Mutating a nanobody against a DUF3768 protein

The target is a DUF3768 domain-containing protein from a Hyphomicrobiales bacterium. Its site combines an acidic loop with neighbouring strands that expose hydrophobic and charged side chains.

Target sequence: MEQLNYKIAQLNDECRQSGGRIGRLMLTEGFKVTFPIVDIAEINELVATYNDFNEENDPHSEHDMGFFDYQNYKIIWRIDYYDIDLNYRSEDPSNSQITTRVLTIMLASNY

Starting nanobody: QVQLVESGGGLVQPGRSLRLSCAASGYDVSGNFMAWYRQAPGKQRELVASINSRGSTKYADSVKGRFTISRDNGKNTVYLQMNSLKPEDTAVYYCNVLKGVYWGQGTQVTVSS

Structure prediction before any mutation:
């Protein structure tokens, strides 16, 4: 159980730190229309360097979601696990051979 | 907009049970993270129970074996079944989603003889 969570967190960190190039990046419509391209680039970097995980905010130690303030907005990022074809949830998120990670960045207000 | 409404709190004697409910709107409880926290007067808020997107659960040591977190996807609601209540369980209980982004207003649980 704990060893499985370390593997999932490692794969999630790799996806997040790559900006979704390992996996897929999804920017929601609300996020895209709110910010100029310069701010989107800065927010993407803040997501890639996010490291504010602890037992209170990440009790399962999966590193699969977080949030931070940017200007007057609360930004949420999350990783969801799909099969290779993006049709169903992954059967095993610790197995990168059968899993596509989707990194989504959004505004809390638009959730 | 996410809204969370806790209910089910009250005054009970030690050894009794309560079931707390967290009705969500604007957030699909199916396959997503949900948690219960509590805060007693003069104490820091603490995690009580959580359920992740895969259905795995975690519990604070002080409530293991007595409390159970579950969800009803048809009602978009998360529950905390609280058995064998002790005076130490007295607190305001909060439902939480998005790992701390959204909180309910809380429901008071008081366990007193």
């Amino acid at each position: 159980m704990e060893q499985l969570n370390y593997k999932i967190a490692q794969l999630n960190d790799e996806c997040r730190q790559s900006g979704g190039r390992i996996g897929r990046l999804m920017l929601t419509e609300g996020f895209k229309v709110t910010f100029p391209i310069v701010d989107i680039a800065e927010i993407n970097e803040l997501v890639a360097t996010y490291n504010d995980f602890n037992e209170e905010n990440d009790p399962h130690s999966e590193h699969d979601m977080g949030f931070f303030d940017y200007q007057n907005y609360k930004i949420i990022w999350r990783i969801d696990y799909y099969d290779i074809d993006l049709n169903y949830r992954s059967e095993d998120p610790s197995n990168s051979q059968i899993t596509t990670r989707v990194l989504t960045i959004m505004l809390a207000s638009n959730y | 907009q996410v809204q969370l409404v806790e209910s089910g709190g009250g005054l009970v004697q030690p050894g009794r049970s309560l079931r707390l409910s967290c009705a969500a709107s604007g957030y699909d409880v199916s396959g997503n993270f949900m948690a219960w926290y509590r805060q007693a007067p003069g104490k820091q808020r603490e995690l009580v129970a959580s359920i992740n997107s895969r259905g795995s659960t975690k519990y604070a040591d002080s409530v293991k074996g007595r409390f159970t977190i579950s969800r009803d996807n048809g009602k978009n609601t998360v529950y905390l079944q609280m058995n064998s209540l002790k005076p130490e369980d007295t607190a305001v209980y909060y439902c939480n989603v998005l790992k701390g982004v959204y909180w309910g207003q809380g429901t008071q649980v008081t366990v007193s003889s």

Residues are numbered sequentially along each chain, without an antibody numbering scheme. At the start, binder F33, S50, N52 and K58 gather around H60 in the target's acidic loop, while CDR3 lies against target M65, F67, I76 and Y111. All structures and outcomes here come from computation, and no affinity has been measured. Each design adds mutations to the incumbent, the best nanobody so far.

1. R54Y/K99H replaces two basic residues. In CDR2, R54 pairs with target E62 and rests on P93; in CDR3, K99 pairs with target D58 and D64 and rests on M65. The change is predicted to be tolerated, and the incumbent stays. Y54 meets target Y81, P93 and the S90 backbone, while H99 keeps target M65 and hydrogen-bonds to the N57 backbone. These contacts may offset the lost salt bridges.

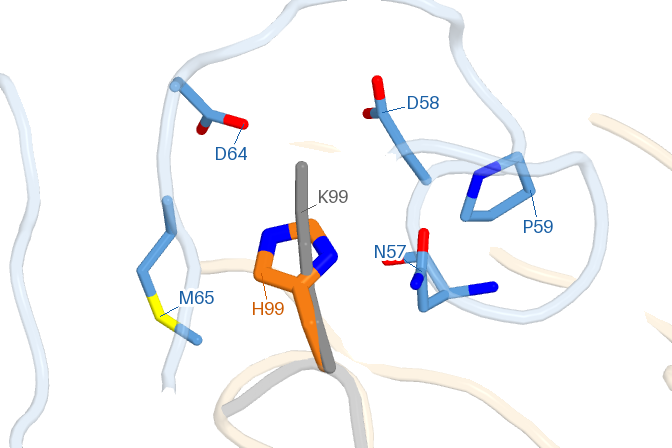
K99H beside target N57, D58, D64 and M65, with the old side chain gray, the new one orange and target residues blue. These views use one predicted model apiece and draw its polar contacts as dashes; the text goes by what most predictions agree on, which may be fewer bonds.

2. N52G/S53N alters CDR2, where N52 lies against target H60 and hydrogen-bonds to E62, and S53 grazes target R89. Predicted affinity falls sharply, and no reliable pose emerges. Glycine has no side chain to make asparagine's contacts and may also loosen the loop.

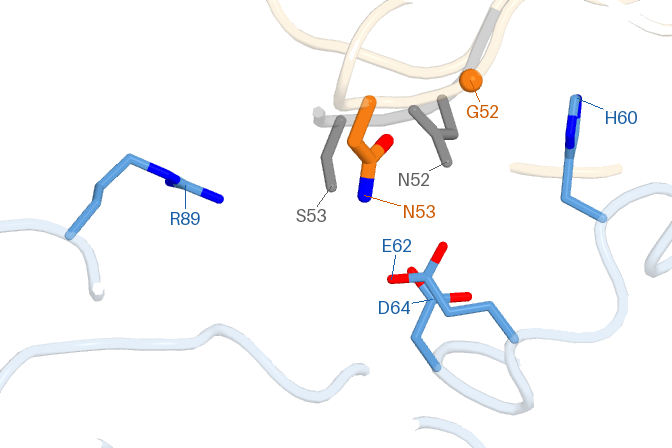
N52G/S53N with target H60, E62, D64 and R89.

3. G31S/S53N changes CDR1's G31, whose backbone hydrogen-bonds to target R89, along with the lightly engaged S53. Predicted affinity holds level, so neither mutation is kept. S31 also bonds to target R89, and N53 only brushes target E62, D64 and Y81. The tolerance of S53N here points to N52G as the likelier problem in design 2.

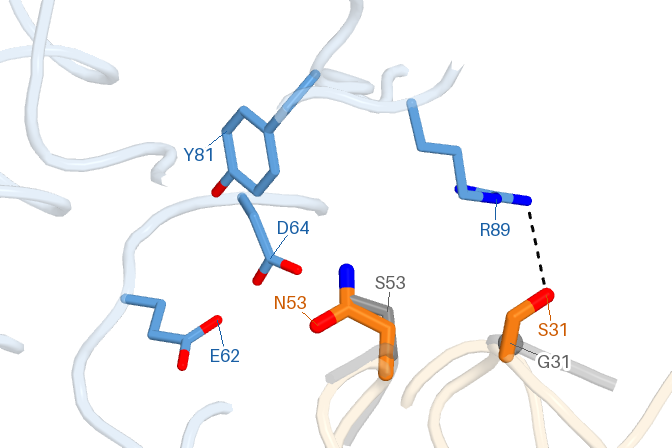
G31S/S53N near target E62, D64, Y81 and R89.

4. S53E/L98F/K99R changes S53 and two CDR3 residues: L98, which sits against target M65 and Y111, and the salt-bridging K99. The design comes out behind in the prediction. F98 adds target I76, but R99 pairs only with target D64, and E53 lies close to target E62 and D64. Repulsion between these acids is a plausible cost, as is the lost bridge to target D58.

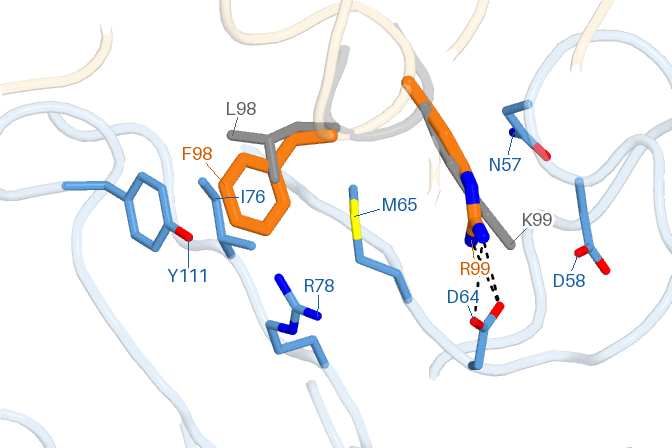
L98F/K99R among target D58, D64, M65, I76 and Y111.

5. S50Q/S53M lengthens two CDR2 serines, of which S50 hydrogen-bonds to target H60 and S53 hardly reaches the target. The pair is predicted to be severely damaging, and the complex cannot be modelled with confidence. Glutamine may be too long to make the serine's close hydrogen bond.

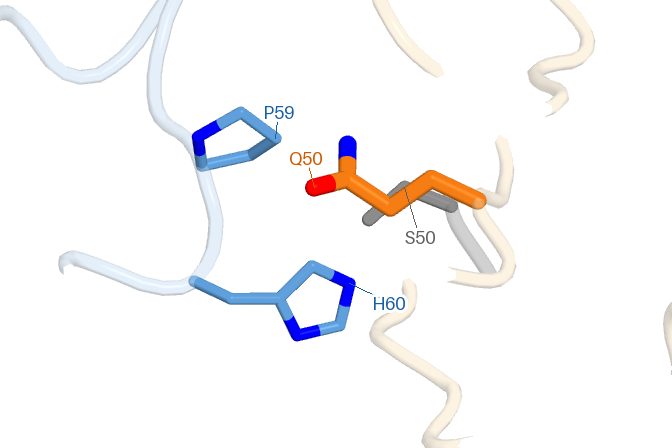
S50Q next to target P59 and H60.

6. N32I/Y102F changes two hydrogen-bonding residues: N32 in CDR1 bonds to target R78, and Y102 in CDR3 to the backbone of target A108. Predicted affinity falls, leaving the pose uncertain. Neither new side chain has a polar group to make such a bond, so either loss could matter.

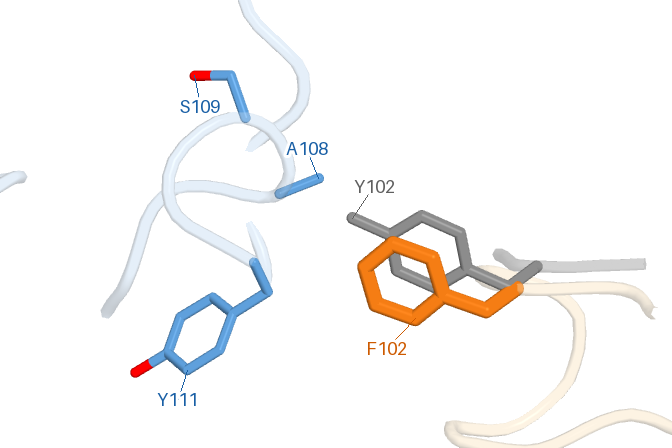
Y102F beside target A108, S109 and Y111.

7. L98I/V101E alters CDR3, where L98 contacts target M65 and Y111, and V101 contacts target F67 and I76. This design comes out behind in the prediction, without a dependable pose. A carboxylate is probably costly against that hydrophobic patch, and isoleucine's different branching may also fit poorly.

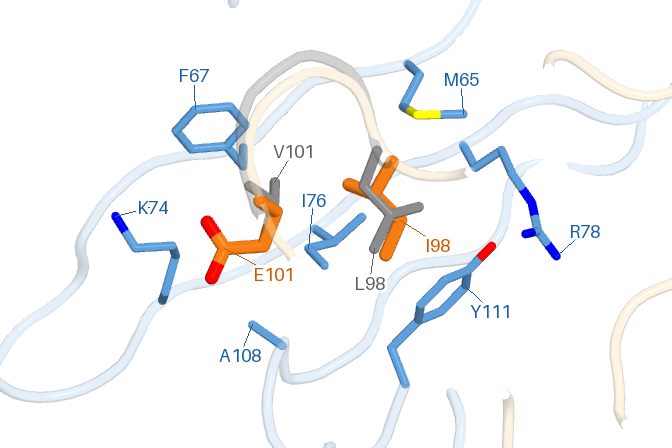
L98I/V101E with target M65, F67, I76 and Y111.

8. F33L/S53G replaces the CDR1 ring that lies on target P59 and H60 and removes the serine side chain near target R89. The mutations are predicted to be damaging. No trustworthy pose is available, but leucine may cover the proline and histidine rings less well than phenylalanine, and glycine may make CDR2 too flexible.

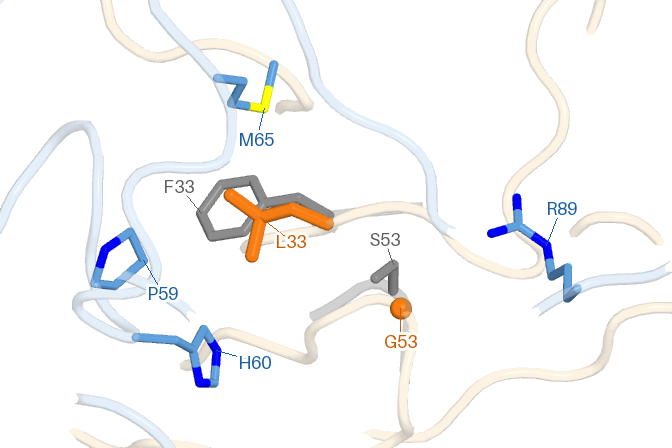
F33L/S53G near target P59, H60, M65 and R89.

9. N32T/V101I makes modest changes to the partner of target R78 and to the valine on target F67 and I76. Predicted affinity falls, and the binder's placement is unclear. Design 6 also replaces N32, which casts suspicion on N32T, although a contribution from V101I cannot be excluded.

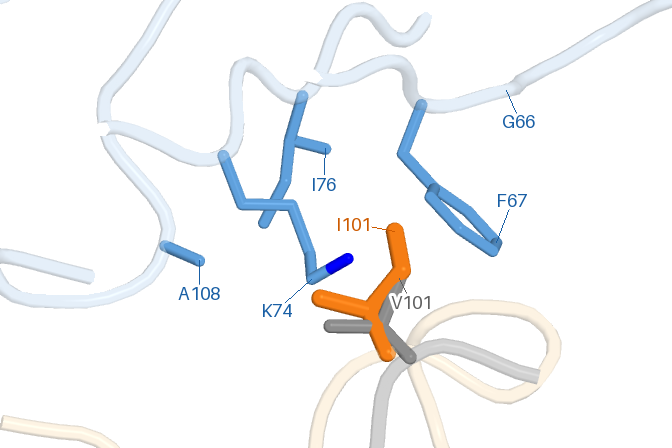
V101I beside target F67, K74 and I76.

10. R54W/T57N/Y102E replaces R54, on target E62 and P93; CDR2's T57, which skims target H60; and Y102, bonded to the target A108 backbone. The design comes out far behind in the prediction, with no credible pose. Since design 1 tolerates losing R54, tryptophan's bulk or the other two mutations are likelier causes than the missing salt bridge alone.

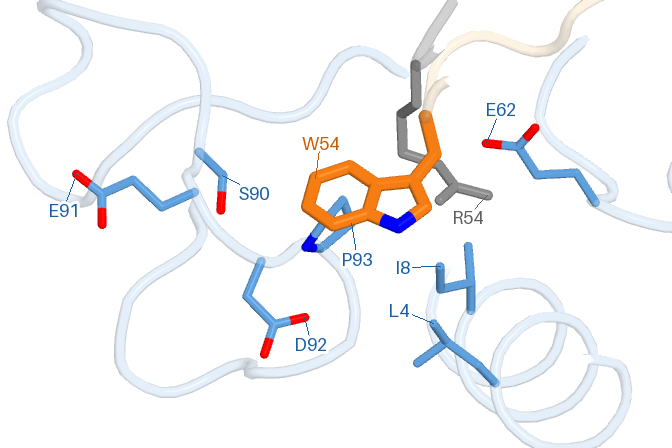
R54W with target I8, E62, S90 and P93.

11. Y27Q/K99Y removes a CDR1 ring from target Y111 and puts a ring in place of the lysine paired with target D58 and D64. Predicted affinity falls steeply, and the pose is unresolved. Lost aromatic packing may contribute, and tyrosine may be too large for a position that accepts histidine.

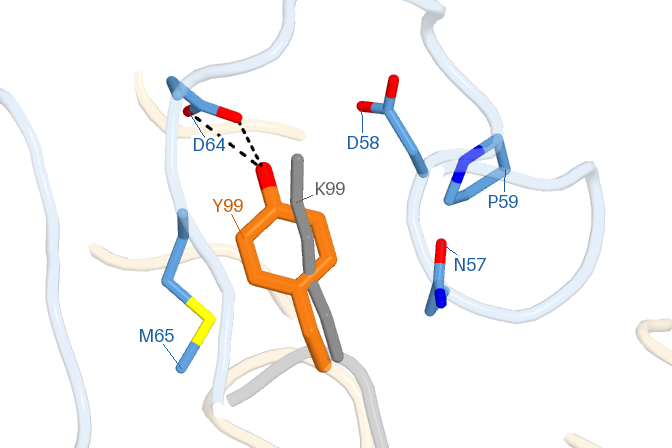
K99Y near target N57, D58, D64 and M65.

12. Y27F/K58I/K99Y repeats K99Y, keeps a ring at the position facing target Y111, and replaces CDR2's K58, which leans on target H60. The combination is predicted to be highly damaging, again with no reliable pose. K99Y is the shared suspect, though neither design isolates it and both alter Y27.

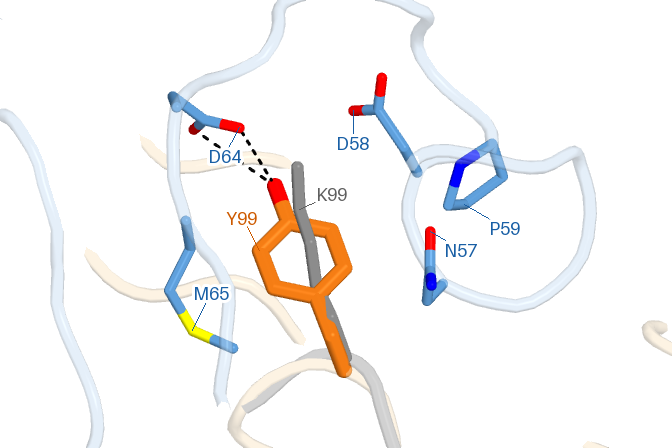
K99Y with target D58, P59, D64 and M65.

13. S50Y/S56Q enlarges two CDR2 serines near target H60, to which S50 is hydrogen-bonded and which S56 scarcely reaches. Predicted affinity falls a long way, and no convincing complex is modelled. Together with design 5, this suggests that there is little room around binder position 50.

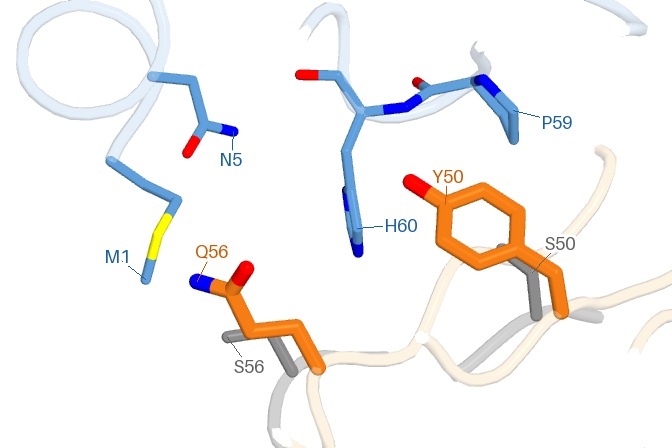
S50Y/S56Q beside target M1, N5, P59 and H60.

14. N32Y/Y102L exchanges the residues bonded to target R78 and the A108 backbone, respectively. The design comes out far behind in the prediction, and its pose is doubtful. Tyrosine may crowd position 32, while a leucine side chain cannot form a hydrogen bond at 102.

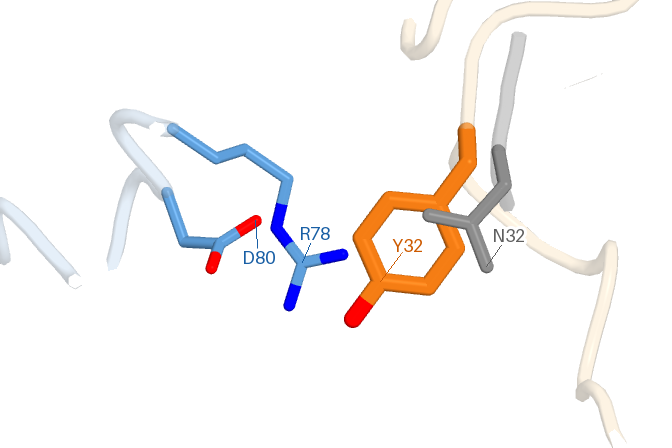
N32Y next to target R78 and D80.

15. T57S/V101L trims the threonine that skims target H60 and extends the valine on target F67 and I76. Predicted affinity rises, and this design becomes the incumbent. L101 keeps both contacts and adds target K74, while S57 stays marginal. Elsewhere, binder R54 gains contacts with target N5 and I8. Fuller coverage of the strand surface by leucine is a plausible explanation, although the two mutations are not tested separately.

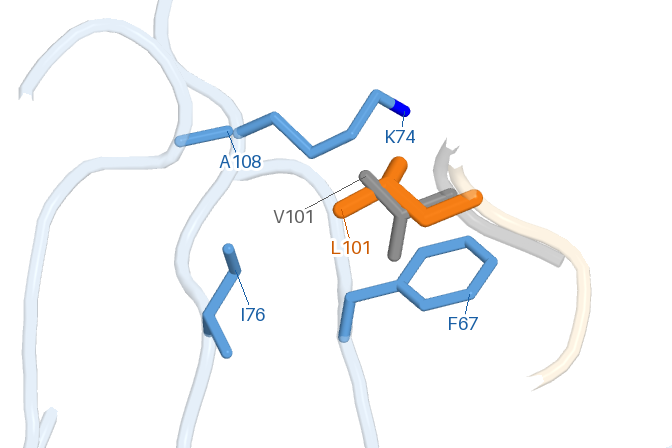
V101L with target F67, K74, I76 and A108.

16. S53K/K99H changes S53, now grazing target Y81 and R89, and K99, which contacts target N57 and M65 and pairs with D58 and D64. The pair is predicted to be advantageous and is carried forward. K53 forms salt bridges with target D64 and D80, bonds to the I79 backbone and lies along Y81, despite the like charge of R78 nearby. H99 holds target M65 and the N57 backbone, and binder R45 gains a bridge to target E56. Lysine probably suits these acidic surroundings better than the glutamate of design 4, but the gain belongs to the pair.

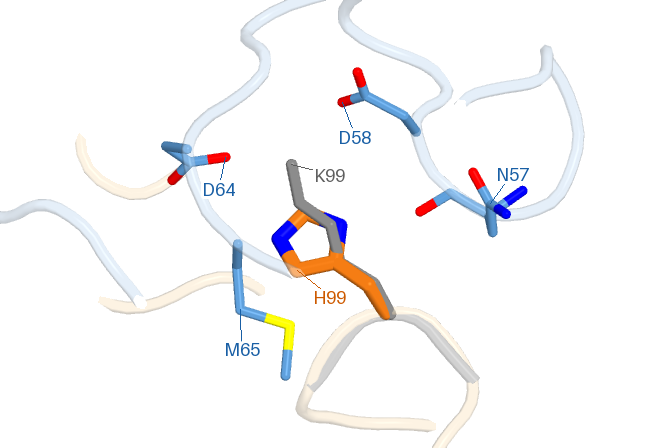
K99H among target N57, D58, D64 and M65.

17. G31A/M34E/R54Y changes G31, bonded through its backbone to target R89; CDR1's M34, which has no lasting target contact; and R54, now touching target N5, I8, E62, Y81 and P93. The design comes out ahead in the prediction and becomes the incumbent. A31 and E34 make no consistent contact, and Y54 retains only target P93. Binder K53 gains a backbone bond to target R89, and binder H99 adds target D58 and D64, while binder S30 and N52 lose their bonds to target R89 and E62. These mixed changes do not clearly explain the gain.

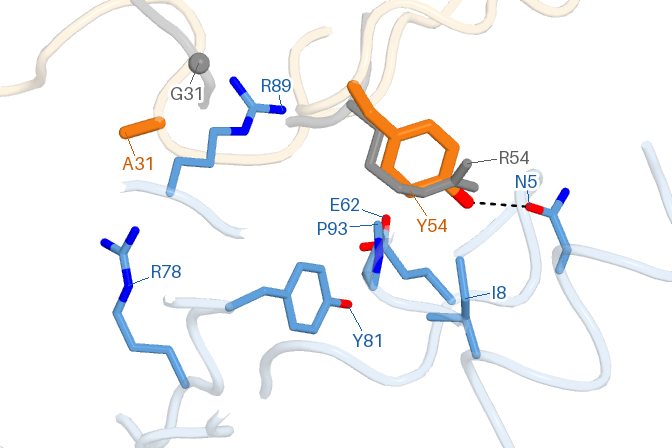
G31A/R54Y near target E62, Y81, R89 and P93.

18. Y27E/L98I alters two residues that lie against target Y111, with L98 also touching target M65. Predicted affinity falls sharply, and no pose can be trusted. Adding a charge and moving a branch point may disrupt the packing around target Y111. Design 7 also contains L98I, so the glutamate cannot be blamed alone.

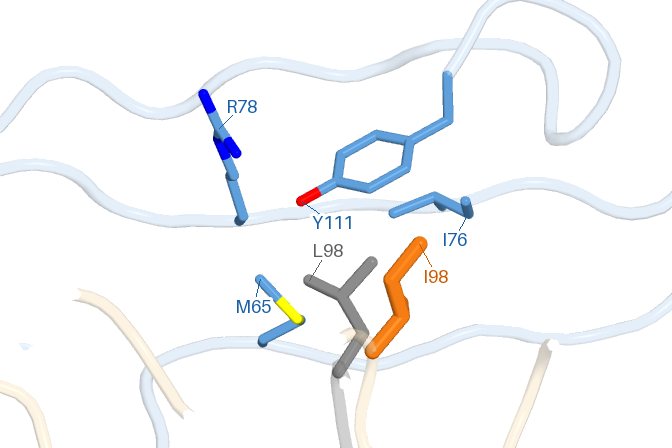
L98I beside target M65, I76, R78 and Y111.

19. K53S/H99K restores two starting residues. K53 currently contacts target D64, I79, Y81 and R89, and H99 contacts target N57, D58, D64 and M65. The reversal is predicted to be tolerated, and the incumbent stays. S53 keeps the backbone bond to target R89, K99 again pairs with target D58 and D64, and binder N52 regains target E62. The advantage seen in design 16 thus seems to depend on the surrounding sequence; here, a lysine at either position may serve target D64.

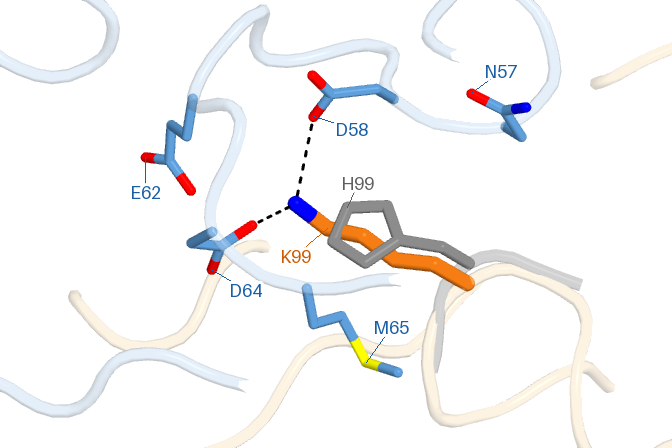
H99K with target N57, D58, E62, D64 and M65.

The best design overall is design 17, which comes out far ahead of the start in the prediction and has a confidently modelled interface. It carries G31A/M34E/S53K/R54Y/T57S/K99H/V101L.

Final nanobody: QVQLVESGGGLVQPGRSLRLSCAASGYDVSANFEAWYRQAPGKQRELVASINKYGSSKYADSVKGRFTISRDNGKNTVYLQMNSLKPEDTAVYYCNVLHGLYWGQGTQVTVSS

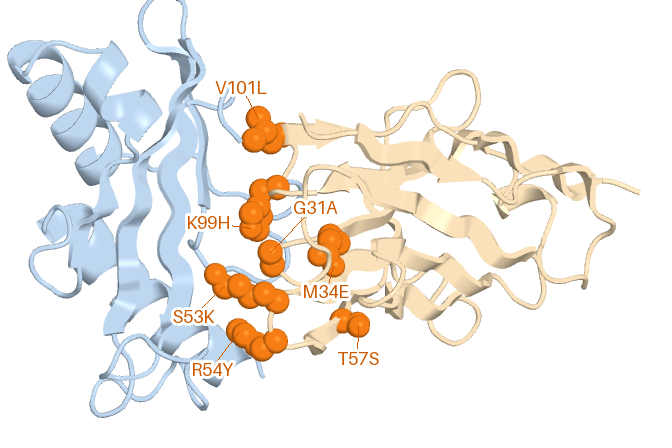
The final complex, with the target pale blue, the binder pale orange and side chains that differ from the start as orange spheres.

Against this target, the predictions favor hydrophobic packing on the strands and polar or basic partners for the acidic loop. Binder leucines at 98 and 101 cover target M65, F67, I76 and Y111, with binder V2 and Y27 also resting on that tyrosine. Around target P59 and H60, the favored binder residues are an aromatic F33, a small S50, and N52 and K58. Binder N32 and Y102 supply hydrogen bonds, in the final model to target D64 and the A108 backbone, while framework Y37 and L47 hold target E56 and P59. For target D64, binder K53 with H99 and S53 with K99 do about equally well in the final background.

The predictions leave room for some change at binder positions 31, 34, 53, 54 and 57. They disfavor designs with acids at 27, 53, 101 or 102, bulk at 50, glycine at 52, isoleucine at 98, tyrosine at 99, or replacement of N32, F33 or Y102. Because every design combines mutations, these warnings are inferences, firmest where several designs agree.